# Designing an antibody Fv against a bacterial PilZ domain-containing protein

Target sequence: MLKLQYTENGLFMERVSGSVETMVAQRTALVLRAGRSLHLQLGRASFLLPADMPTLAELEVLIWMEQSSQITICLVDLDTVEVSVAGIWVTEQVDAEDGIFLATTPIAIEALIEQLWQQAQKAISSTA

Starting Fv, numbered sequentially along each chain: VH: EVQLVQSGAEVKKPGESLKISCKGSGYKDRITLIGWVRQMPGKGLEWMGIILILLSLTRYSPSFQGQVTISADKSISTAYLQWSSLKASDTAMYYCARQEPNLRGLDFWGQGTLVTVSS VL: DIQMTQSPSSLSASVGDRVTITCRASQSVSKYLNWYQQKPGKAPKLLIYAASNLQSGVPSRFSGSGSGTDFTLTISSLQPEDFATYYCQQSNIPPVTFGQGTKVEVK

Predicted starting complex, target first:
């Protein structure tokens, strides 16, 4: 599955093995041991990509093939698209900005999303 | 130029299996989408489904889901259409066609494979 | 599923006539509407893609228009080689669906 972690330092994205149920159970055990509570909410997470990335067309084809509302792409401005994915927010507080989002998508889509995100991060970190 | 060459005509009996092929050449893009279209004698065109060859990812028309298998061998750029048990009603012309990935027209077509299923 | 309805189902025309074929979708297909020509014993041929774009090698007497649910294929001056069956097809949302076809016959 695809794990998105929103932090004060930005979005970190990685592919992880295992089920959503297993990861939620493990997280619940840790949170309860610390005397805290875990909040689960179905929802969506989003992130921005440059609109001109060559491999973005592959993602659009996969979205079309799946005909799933689980993944959408919207043009935000001339140079930027927003990718939105369905999944589960896993937070310790309601409406917290920091949290873990667990999306379940076909393996091919997960790999491509991670690749696109990593390519976008490399472009940002380059100096002119 | 993209070219699609289909396997030859087939004459079969009900209950027999069949696998027909669509070999492509001249692909310039990483994305290769091959659709299958049925045309029953004297009838119109029916979309059966589509495959993204590189990933073997398929989508079927509901009318054909569970009735046929679409598959691919990316090492030889070939898509397949397969029946486990043919019926007389499967008698038709079968086309493969490449779907252009952005604007989604079927811009290159195979020559067709005539399948005849009779006792 | 999106149903595609062509009109008319058939028509008779003479060389030089202006021919108009319409295609209606049961729900919006945006611009993702394609037109094909098929002659007997031959594979279909793409004429128009994305509602109005002429495929390479297709004569300029063919044109397409429309968006959303209502689309039109026009042949400005029918030629002898244009007697064929024409199909519209939506590719906005799978399953991809074809219209029933319009047969253009010699009058």
């Amino acid at each position: 599955m695809l794990k998105l972690q929103y932090t004060e330092n930005g979005l970190f994205m990685e592919r992880v093995s295992g089920s959503v149920e297993t990861m939620v159970a493990q997280r619940t055990a840790l949170v309860l041991r610390a005397g805290r509570s875990l909040h689960l909410q179905l929802g969506r997470a989003s992130f921005l990509l440059p609109a001109d990335m060559p491999t973005l067309a592959e993602l659009e084809v996969l979205i079309w093939m799946e005909q799933s509302s689980q993944i959408t792409i919207c043009l935000v401005d001339l140079d930027t698209v927003e990718v939105s994915v369905a999944g589960i927010w896993v937070t310790e507080q309601v409406d917290a900005e920091d949290g873990i989002f667990l999306a379940t998508t076909p393996i091919a889509i997960e790999a491509l999303i991670e690749q696109l995100w990593q390519q976008a991060q490399k472009a940002i970190s380059s100096t002119a | 130029e993209v070219q699609l060459v289909q396997s030859g005509a087939e004459v079969k009996k009900p209950g027999e299996s069949l696998k027909i092929s669509c070999k492509g050449s001249g692909y310039k893009d990483r994305i290769t989408l091959i659709g299958w279209v049925r045309q029953m004698p004297g009838k119109g065109l029916e979309w059966m489904g589509i495959i993204l060859i590189l990933l073997s990812l398929t989508r079927y028309s509901p009318s054909f889901q569970g009735q046929v298998t679409i598959s691919a061998d990316k090492s030889i750029s070939t898509a397949y259409l397969q029946w486990s048990s043919l019926k007389a009603s499967d008698t038709a012309m079968y086309y493969c066609a490449r779907q252009e990935p952005n604007l989604r027209g079927l811009d290159f077509w195979g020559q067709g494979t005539l399948v005849t299923v009779s006792s | 599923d999106i149903q595609m309805t062509q009109s008319p189902s058939s028509l008779s025309a003479s060389v030089g006539d202006r021919v108009t074929i319409t295609c209606r979708a049961s729900q919006s297909v945006s611009k993702y509407l394609n037109w094909y020509q098929q002659k007997p014993g031959k594979a279909p041929k793409l004429l128009i893609y994305a509602a109005s774009n002429l495929q390479s090698g297709v004569p300029s007497r063919f044109s397409g228009s429309g968006s959303g649910t209502d689309f039109t294929l026009t042949i400005s001056s029918l030629q002898p080689e244009d007697f064929a069956t024409y199909y519209c097809q939506q590719s906005n949302i799978p399953p991809v669906t074809f219209g029933q076809g319009t047969k253009v016959e010699v009058k």

All structures and binding effects here are computed rather than measured, and could be mistaken.

## Heavy-chain L33Y/L57K

Q: Is the heavy-chain L33Y/L57K variant predicted to bind more strongly than the starting design?

A: No, it appears to bind far more weakly, so the start remains the baseline. Originally, heavy-chain L33 rests against target V61 and heavy-chain L57 against target M65. The variant has no reliable pose to interpret, though a bulky ring and a charge may suit this hydrophobic patch poorly.

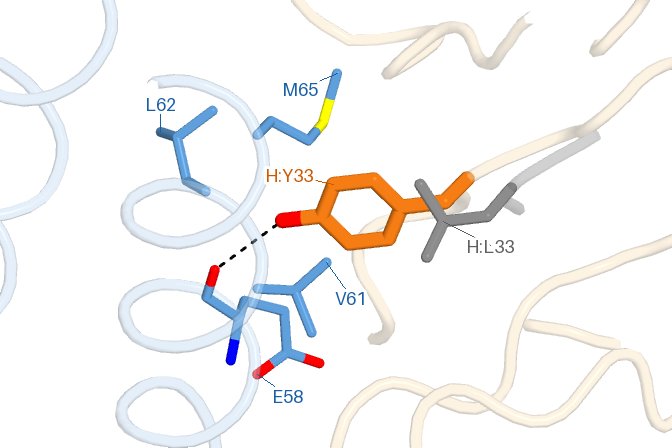
Heavy-chain L33Y near target E58, V61, L62 and M65, with the old side chain gray, the new one orange and target residues blue. The close-ups each come from a single predicted structure, whose polar contacts are dashed; only those that persist from model to model count as bonds in the text.

## Heavy-chain T58I and light-chain S91I

Q: If the baseline acquires heavy-chain T58I and light-chain S91I, which way would predicted binding move?

A: Downward, most likely, and both changes are dropped. Heavy-chain 58 still only grazes target M65, and light-chain 91 keeps its backbone hydrogen bond to target W64. These contacts do not explain the loss.

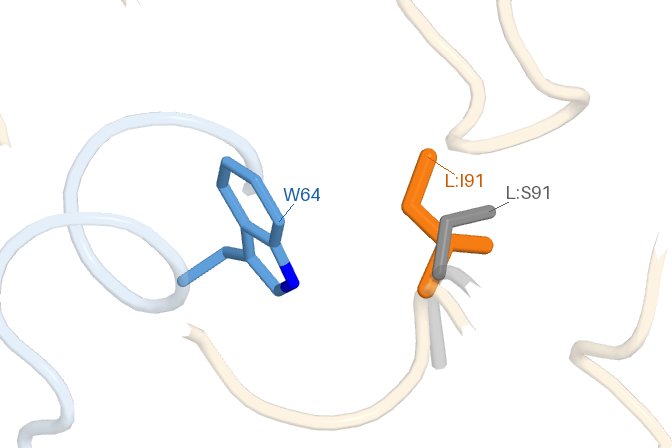
Light-chain S91I beside target W64.

## Heavy-chain L55E/L57M/N102D and light-chain I93V

Q: Does heavy-chain L55E/L57M/N102D with light-chain I93V tend to improve or spoil predicted binding?

A: It seems to do neither, so the baseline stays. Heavy-chain L55E trades packing on target L62 for a like charge near target E58, while heavy-chain M57 reaches both L62 and M65. Repulsion and added packing may cancel. Heavy-chain N102D loses a faint touch on target A57, and light-chain V93 keeps the contact with target Q67.

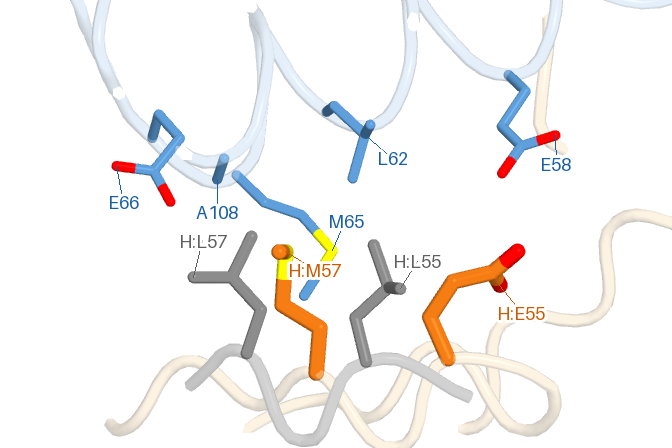
Heavy-chain L55E/L57M with target E58, L62, M65 and E66.

## Heavy-chain L57V/R59T

Q: Is the heavy-chain L57V/R59T variant predicted to bind more strongly?

A: Yes, it appears to, and it becomes the baseline. Heavy-chain V57 adds target L62 to its M65 contact. Heavy-chain T59 keeps arginine's hydrogen bond to the target M65 backbone, but gives up the one to E66 and the packing on M65 and Q67. Unchanged heavy-chain L52 now meets target L62 and M65, suggesting that the shorter side chains together let this loop settle onto the helix.

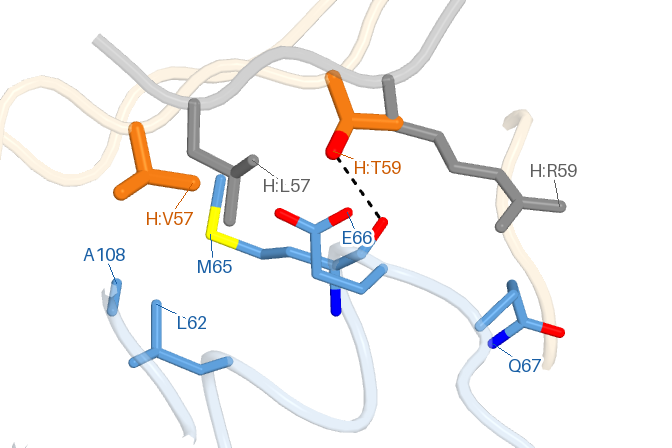
Heavy-chain L57V/R59T with target L62, M65, E66 and Q67.

## Heavy-chain R104L and light-chain I93F

Q: Suppose the baseline gains heavy-chain R104L and light-chain I93F: where would predicted binding go?

A: Sharply downward, so neither is kept. Heavy-chain 104 still lies against target W64, but light-chain F93 leaves target Q67 and only brushes W64. Heavy-chain Q99 loses W64, while heavy-chain I31 gains target V61. Arginine can lay its charged group against a tryptophan ring, which leucine cannot mimic, though either change could be responsible.

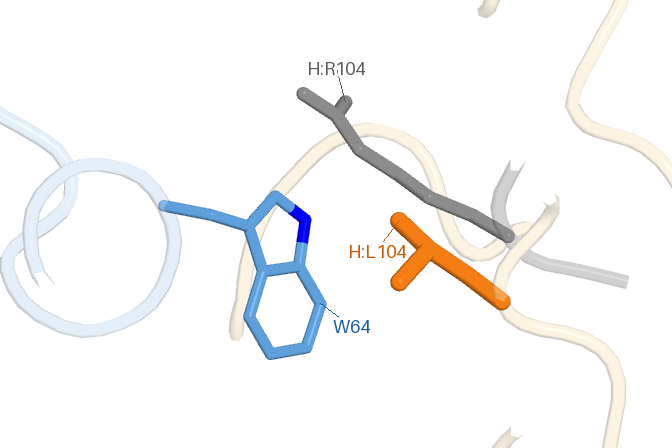
Heavy-chain R104L beside target W64.

## Heavy-chain I31L/L33A

Q: Could you say whether heavy-chain I31L/L33A is expected to improve or spoil binding?

A: It tends to spoil it, and is set aside. Heavy-chain I31L loses target A57 and E58, and heavy-chain L33A keeps target V61 but loses M65. Heavy-chain I50, L52 and L54 gain contacts, while L55 and V57 come off the target's L62/M65 patch. Reshaping these side chains seems to shift how the antibody sits.

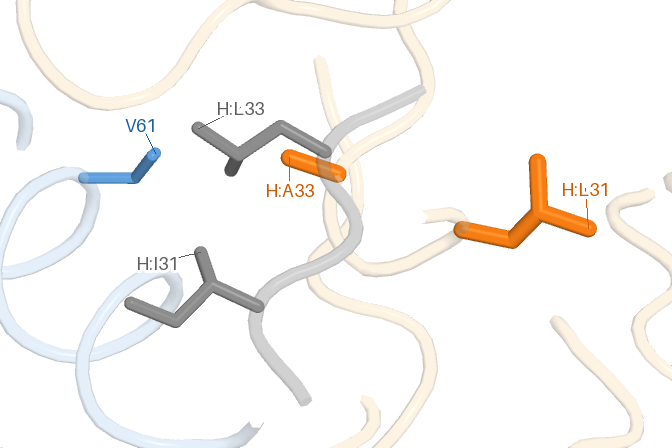
Heavy-chain I31L/L33A near target V61, with the old binder laid onto the new pose.

## Heavy-chain T58I and light-chain S91T

Q: Is the variant with heavy-chain T58I and light-chain S91T predicted to bind more strongly?

A: No, it appears comparable, and the baseline stands. The faint heavy-chain 58 contact with target M65 and the light-chain 91 backbone bond to target W64 both persist. Since T58I is tolerated here, S91I is the likelier cause of the earlier loss, although the baseline has changed. Light-chain 91 may prefer a small hydroxyl side chain.

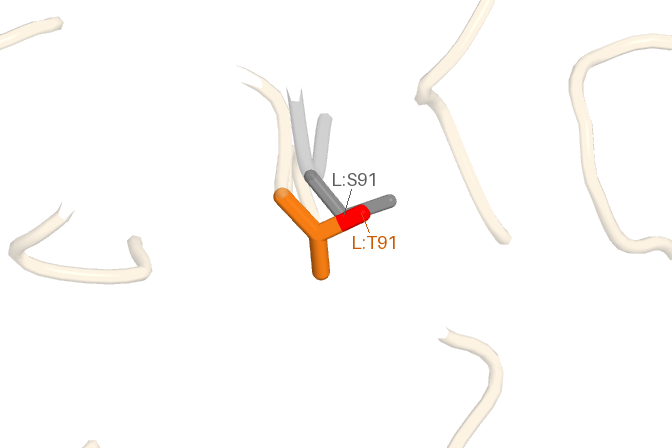
Light-chain S91T, with no target residue close enough to draw.

## Heavy-chain T59S and light-chain N92R

Q: Which direction would computed binding take with heavy-chain T59S and light-chain N92R?

A: Downward, most likely, so both are discarded. Heavy-chain S59 retains the hydrogen bond to the target M65 backbone and also packs against that residue. Light-chain 92 still bonds to target W64 through its backbone. The contacts leave the decline unexplained.

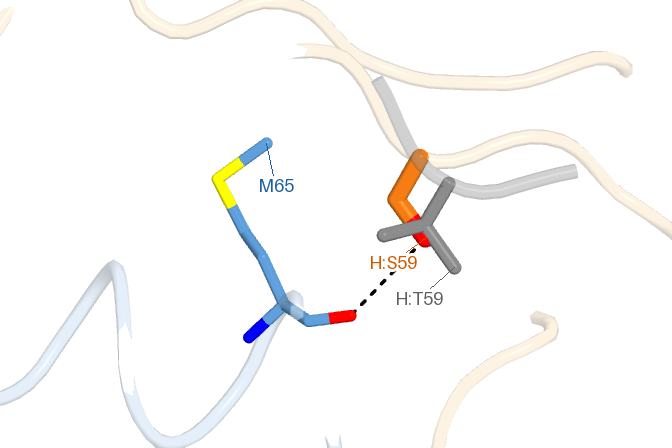
Heavy-chain T59S beside target M65.

## Heavy-chain L33I and light-chain I93L

Q: Is heavy-chain L33I with light-chain I93L predicted to help or harm binding?

A: It tends to harm it, and the baseline stays. Heavy-chain I33 holds target V61 but cedes M65 to heavy-chain I50. Light-chain L93 merely skims target W64 and Q67, where isoleucine sat against Q67. Both changes only move a branch point, so shape seems to matter beyond hydrophobicity.

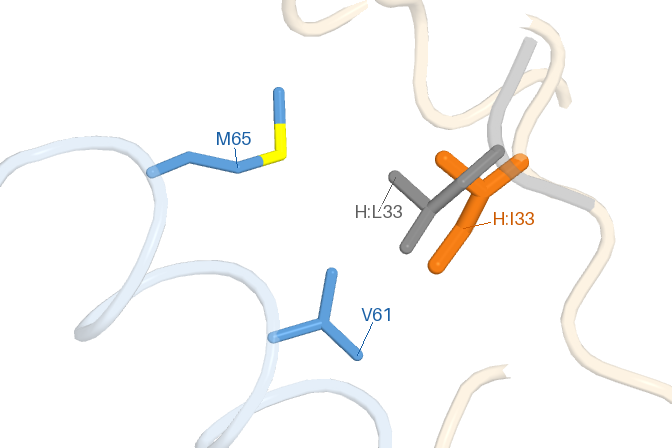
Heavy-chain L33I with target V61 and M65.

## Heavy-chain L33V/L52M

Q: Is the heavy-chain L33V/L52M variant expected to bind more strongly?

A: No, it appears to bind more weakly and is not kept. Heavy-chain V33 hardly reaches target V61 and loses M65, which heavy-chain I50 picks up. Heavy-chain M52 adds target E58 to its L62 and M65 contacts. That extra reach may not compensate for poorer coverage of V61.

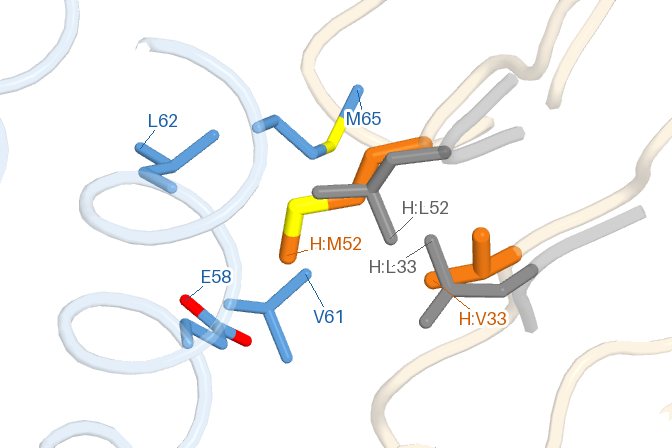
Heavy-chain L33V/L52M with target E58, V61, L62 and M65.

## Heavy-chain L54S/V57H and light-chain I93T/P94V

Q: If the baseline takes on heavy-chain L54S/V57H and light-chain I93T/P94V, how would predicted binding move?

A: Upward, most likely, and all four changes enter the baseline. Heavy-chain S54 hydrogen-bonds to target E58, which leucine only brushed. Heavy-chain H57 retains target L62 and M65, reaches A108 and hydrogen-bonds to E66. Heavy-chain L52 gains target V61.

Light-chain T93 loosens its hold on target Q67, but light-chain V94 keeps W64 and Q67, adds M65 and makes a backbone hydrogen bond to Q67. Unlike proline, valine has a backbone NH to offer. The new polar pairings plausibly help, though no single change can be credited.

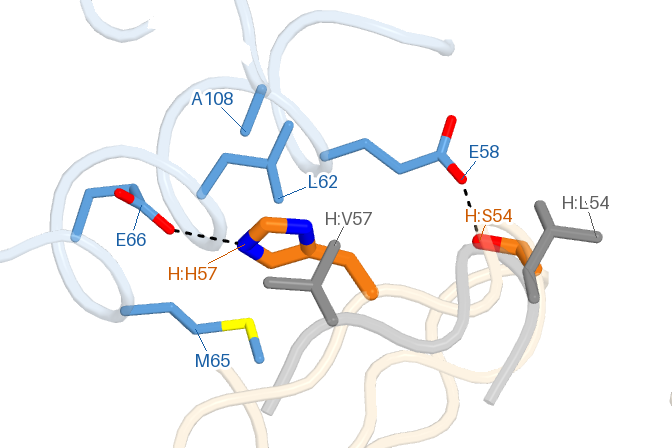
Heavy-chain L54S/V57H with target E58, L62, M65, E66 and A108.

## Heavy-chain P101L and light-chain T93Y

Q: Would heavy-chain P101L with light-chain T93Y improve or spoil modelled binding?

A: It seems to do neither, leaving the baseline in place. Heavy-chain 101 stays at the fringe of target V61, and light-chain 93 at the fringe of target W64 and Q67. Heavy-chain T59 loses its packing on target M65. The larger side chains apparently find little to grip.

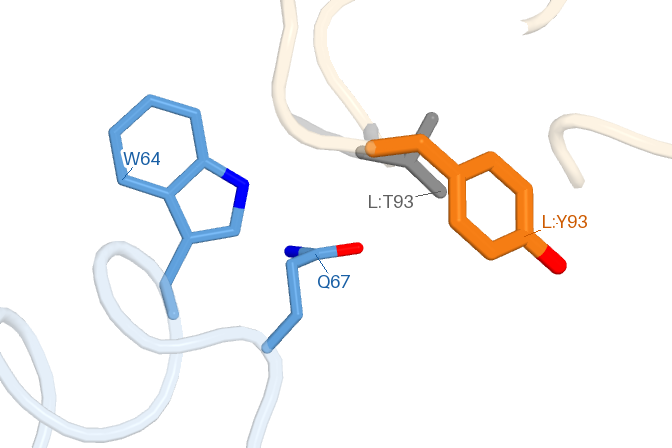
Light-chain T93Y with target W64 and Q67.

## Heavy-chain I31V/L33F/L52I and light-chain N92D

Q: Is the variant with heavy-chain I31V/L33F/L52I and light-chain N92D predicted to bind more strongly?

A: No, it appears weaker and is dropped. Heavy-chain V31 loses target A57 and E58, while heavy-chain F33 spreads from V61 onto both. Heavy-chain I52 and light-chain D92 preserve their predecessors' contacts. Heavy-chain I50 and P101 gain packing, but heavy-chain L55 leaves target L62 and light-chain V94 loses its bond to target Q67. The ring may nudge the helix out of position.

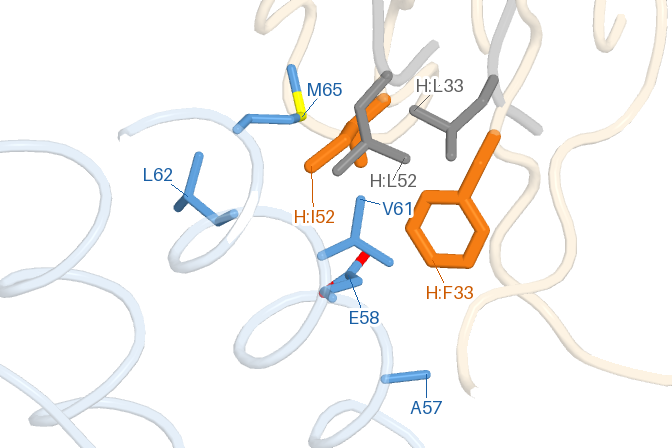
Heavy-chain L33F/L52I with target A57, E58, V61, L62 and M65.

## Heavy-chain I50F/R104K

Q: Were the baseline to acquire heavy-chain I50F/R104K, which way would predicted binding go?

A: Downward, most likely, so the baseline is retained. Heavy-chain F50 meets target W64 as isoleucine does, but heavy-chain K104 has no lasting target contact. Lysine keeps the charge yet lacks arginine's flat end, which may be what suits W64. Crowding by the phenylalanine is also possible.

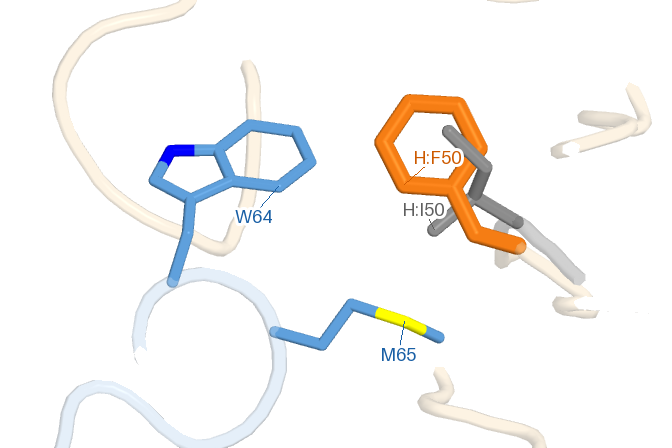
Heavy-chain I50F with target W64 and M65.

## Heavy-chain T32V/I53V

Q: Can you tell me whether heavy-chain T32V/I53V is predicted to improve or spoil binding?

A: It tends to improve it, and this becomes the baseline. Neither position steadily touches the target, before or after. However, heavy-chain R30 gains a hydrogen bond to the target P54 backbone, and heavy-chain L52 now reaches target E58. The effect is probably indirect, through the seating of the two loops.

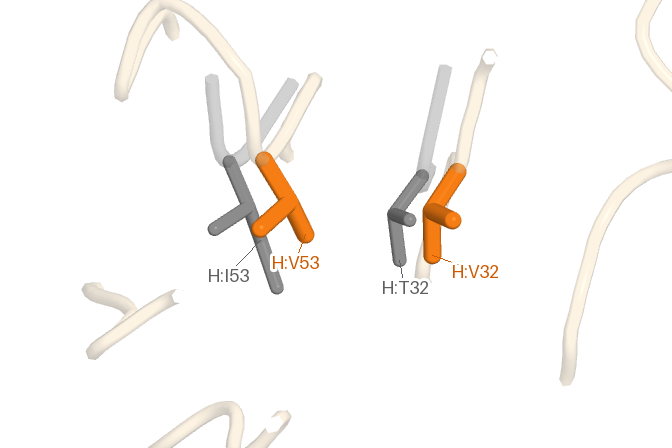
Heavy-chain T32V/I53V, with no target residue near enough to show.

## Heavy-chain I50E/Q99L and light-chain T93M/V94Y

Q: Is the variant with heavy-chain I50E/Q99L and light-chain T93M/V94Y predicted to bind more strongly?

A: No, it appears far weaker, and nothing carries forward. Heavy-chain E50 and L99 still contact target W64, and E50 and heavy-chain L33 add target M65, but a carboxylate on this nonpolar surface is probably costly. Light-chain Y94 keeps target Q67 while losing W64 and M65, and light-chain M93 loosens from Q67. Light-chain S91 also loses its backbone bond to W64, suggesting a disrupted pocket.

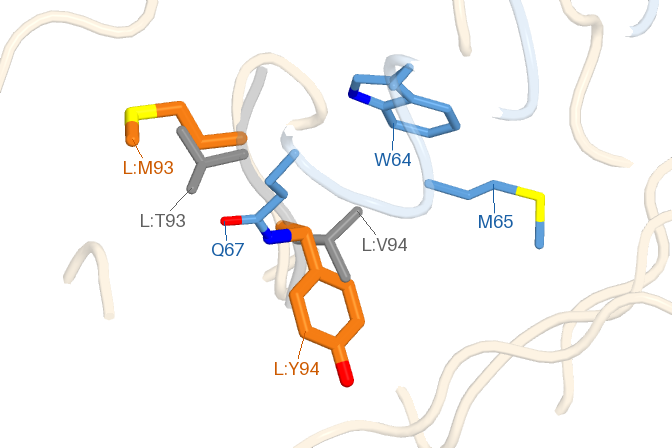
Light-chain T93M/V94Y with target W64, M65 and Q67.

## Heavy-chain I31F/I50L/T58V and light-chain V96N

Q: With heavy-chain I31F/I50L/T58V and light-chain V96N added, where would predicted binding head?

A: Downward, most likely, so the baseline holds. Heavy-chain F31 adds target V61, L50 adds target M65, and V58 still only grazes M65. However, heavy-chain R30 loses its salt bridge to target E58, and heavy-chain L52 loses target E58 and V61. The new ring may displace those neighbours, while light-chain N96 puts a polar amide against target W64 in place of valine.

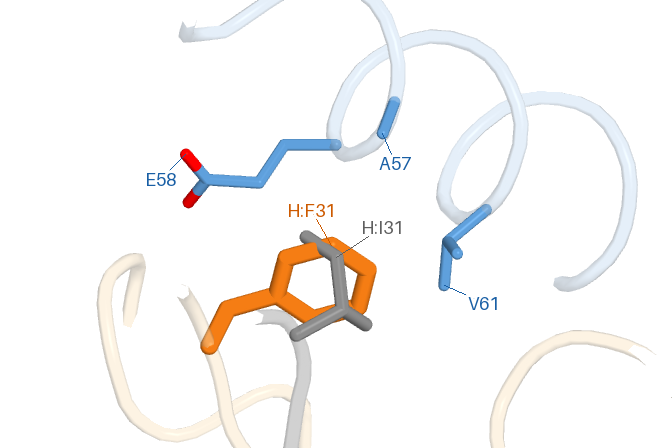
Heavy-chain I31F with target A57, E58 and V61.

## What this target wants from a binder

The best design carries heavy-chain T32V/I53V/L54S/L57H/R59T and light-chain I93T/P94V. Its modelled interface is confident, and it is predicted to bind far better than the start.

Final sequence: VH: EVQLVQSGAEVKKPGESLKISCKGSGYKDRIVLIGWVRQMPGKGLEWMGIILVSLSHTTYSPSFQGQVTISADKSISTAYLQWSSLKASDTAMYYCARQEPNLRGLDFWGQGTLVTVSS VL: DIQMTQSPSSLSASVGDRVTITCRASQSVSKYLNWYQQKPGKAPKLLIYAASNLQSGVPSRFSGSGSGTDFTLTISSLQPEDFATYYCQQSNTVPVTFGQGTKVEVK

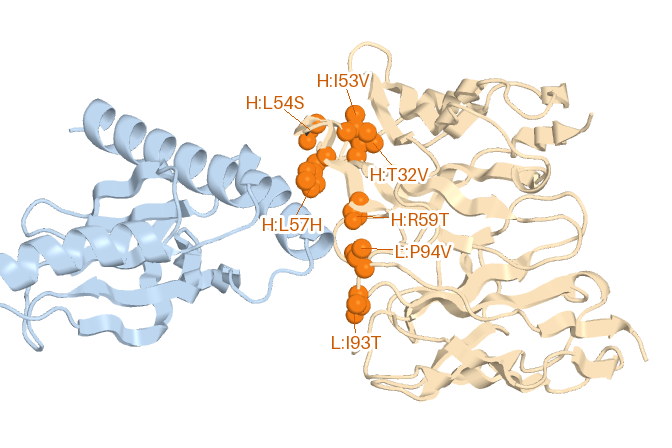
The final complex, with the target pale blue, the binder pale orange and side chains that differ from the start as orange spheres.

The predictions favor enclosing target W64 with aliphatic heavy-chain I50 and light-chain V94 and V96, alongside heavy-chain Q99 and R104. Light-chain 91 and 92 supply backbone hydrogen bonds to W64, and light-chain 94 supplies one to target Q67.

Along the target helix, they favor isoleucine at heavy-chain 31 for A57 and E58, and leucines at heavy-chain 33, 52 and 55 for the V61, L62 and M65 patch, with a compact threonine at heavy-chain 59. The acidic rim suits hydrogen-bond donors: heavy-chain R30 and S54 for target E58, and heavy-chain H57 for target E66. The valines at heavy-chain 32 and 53 appear to help indirectly.

Because changes come in groups, the warnings are tentative. The predictions favor leaving heavy-chain I31, L33, I50 and R104 alone, since every variant altering one fares worse. They also argue against an acidic side chain beside target W64, and against extra bulk that displaces the contacts on target E58 and Q67.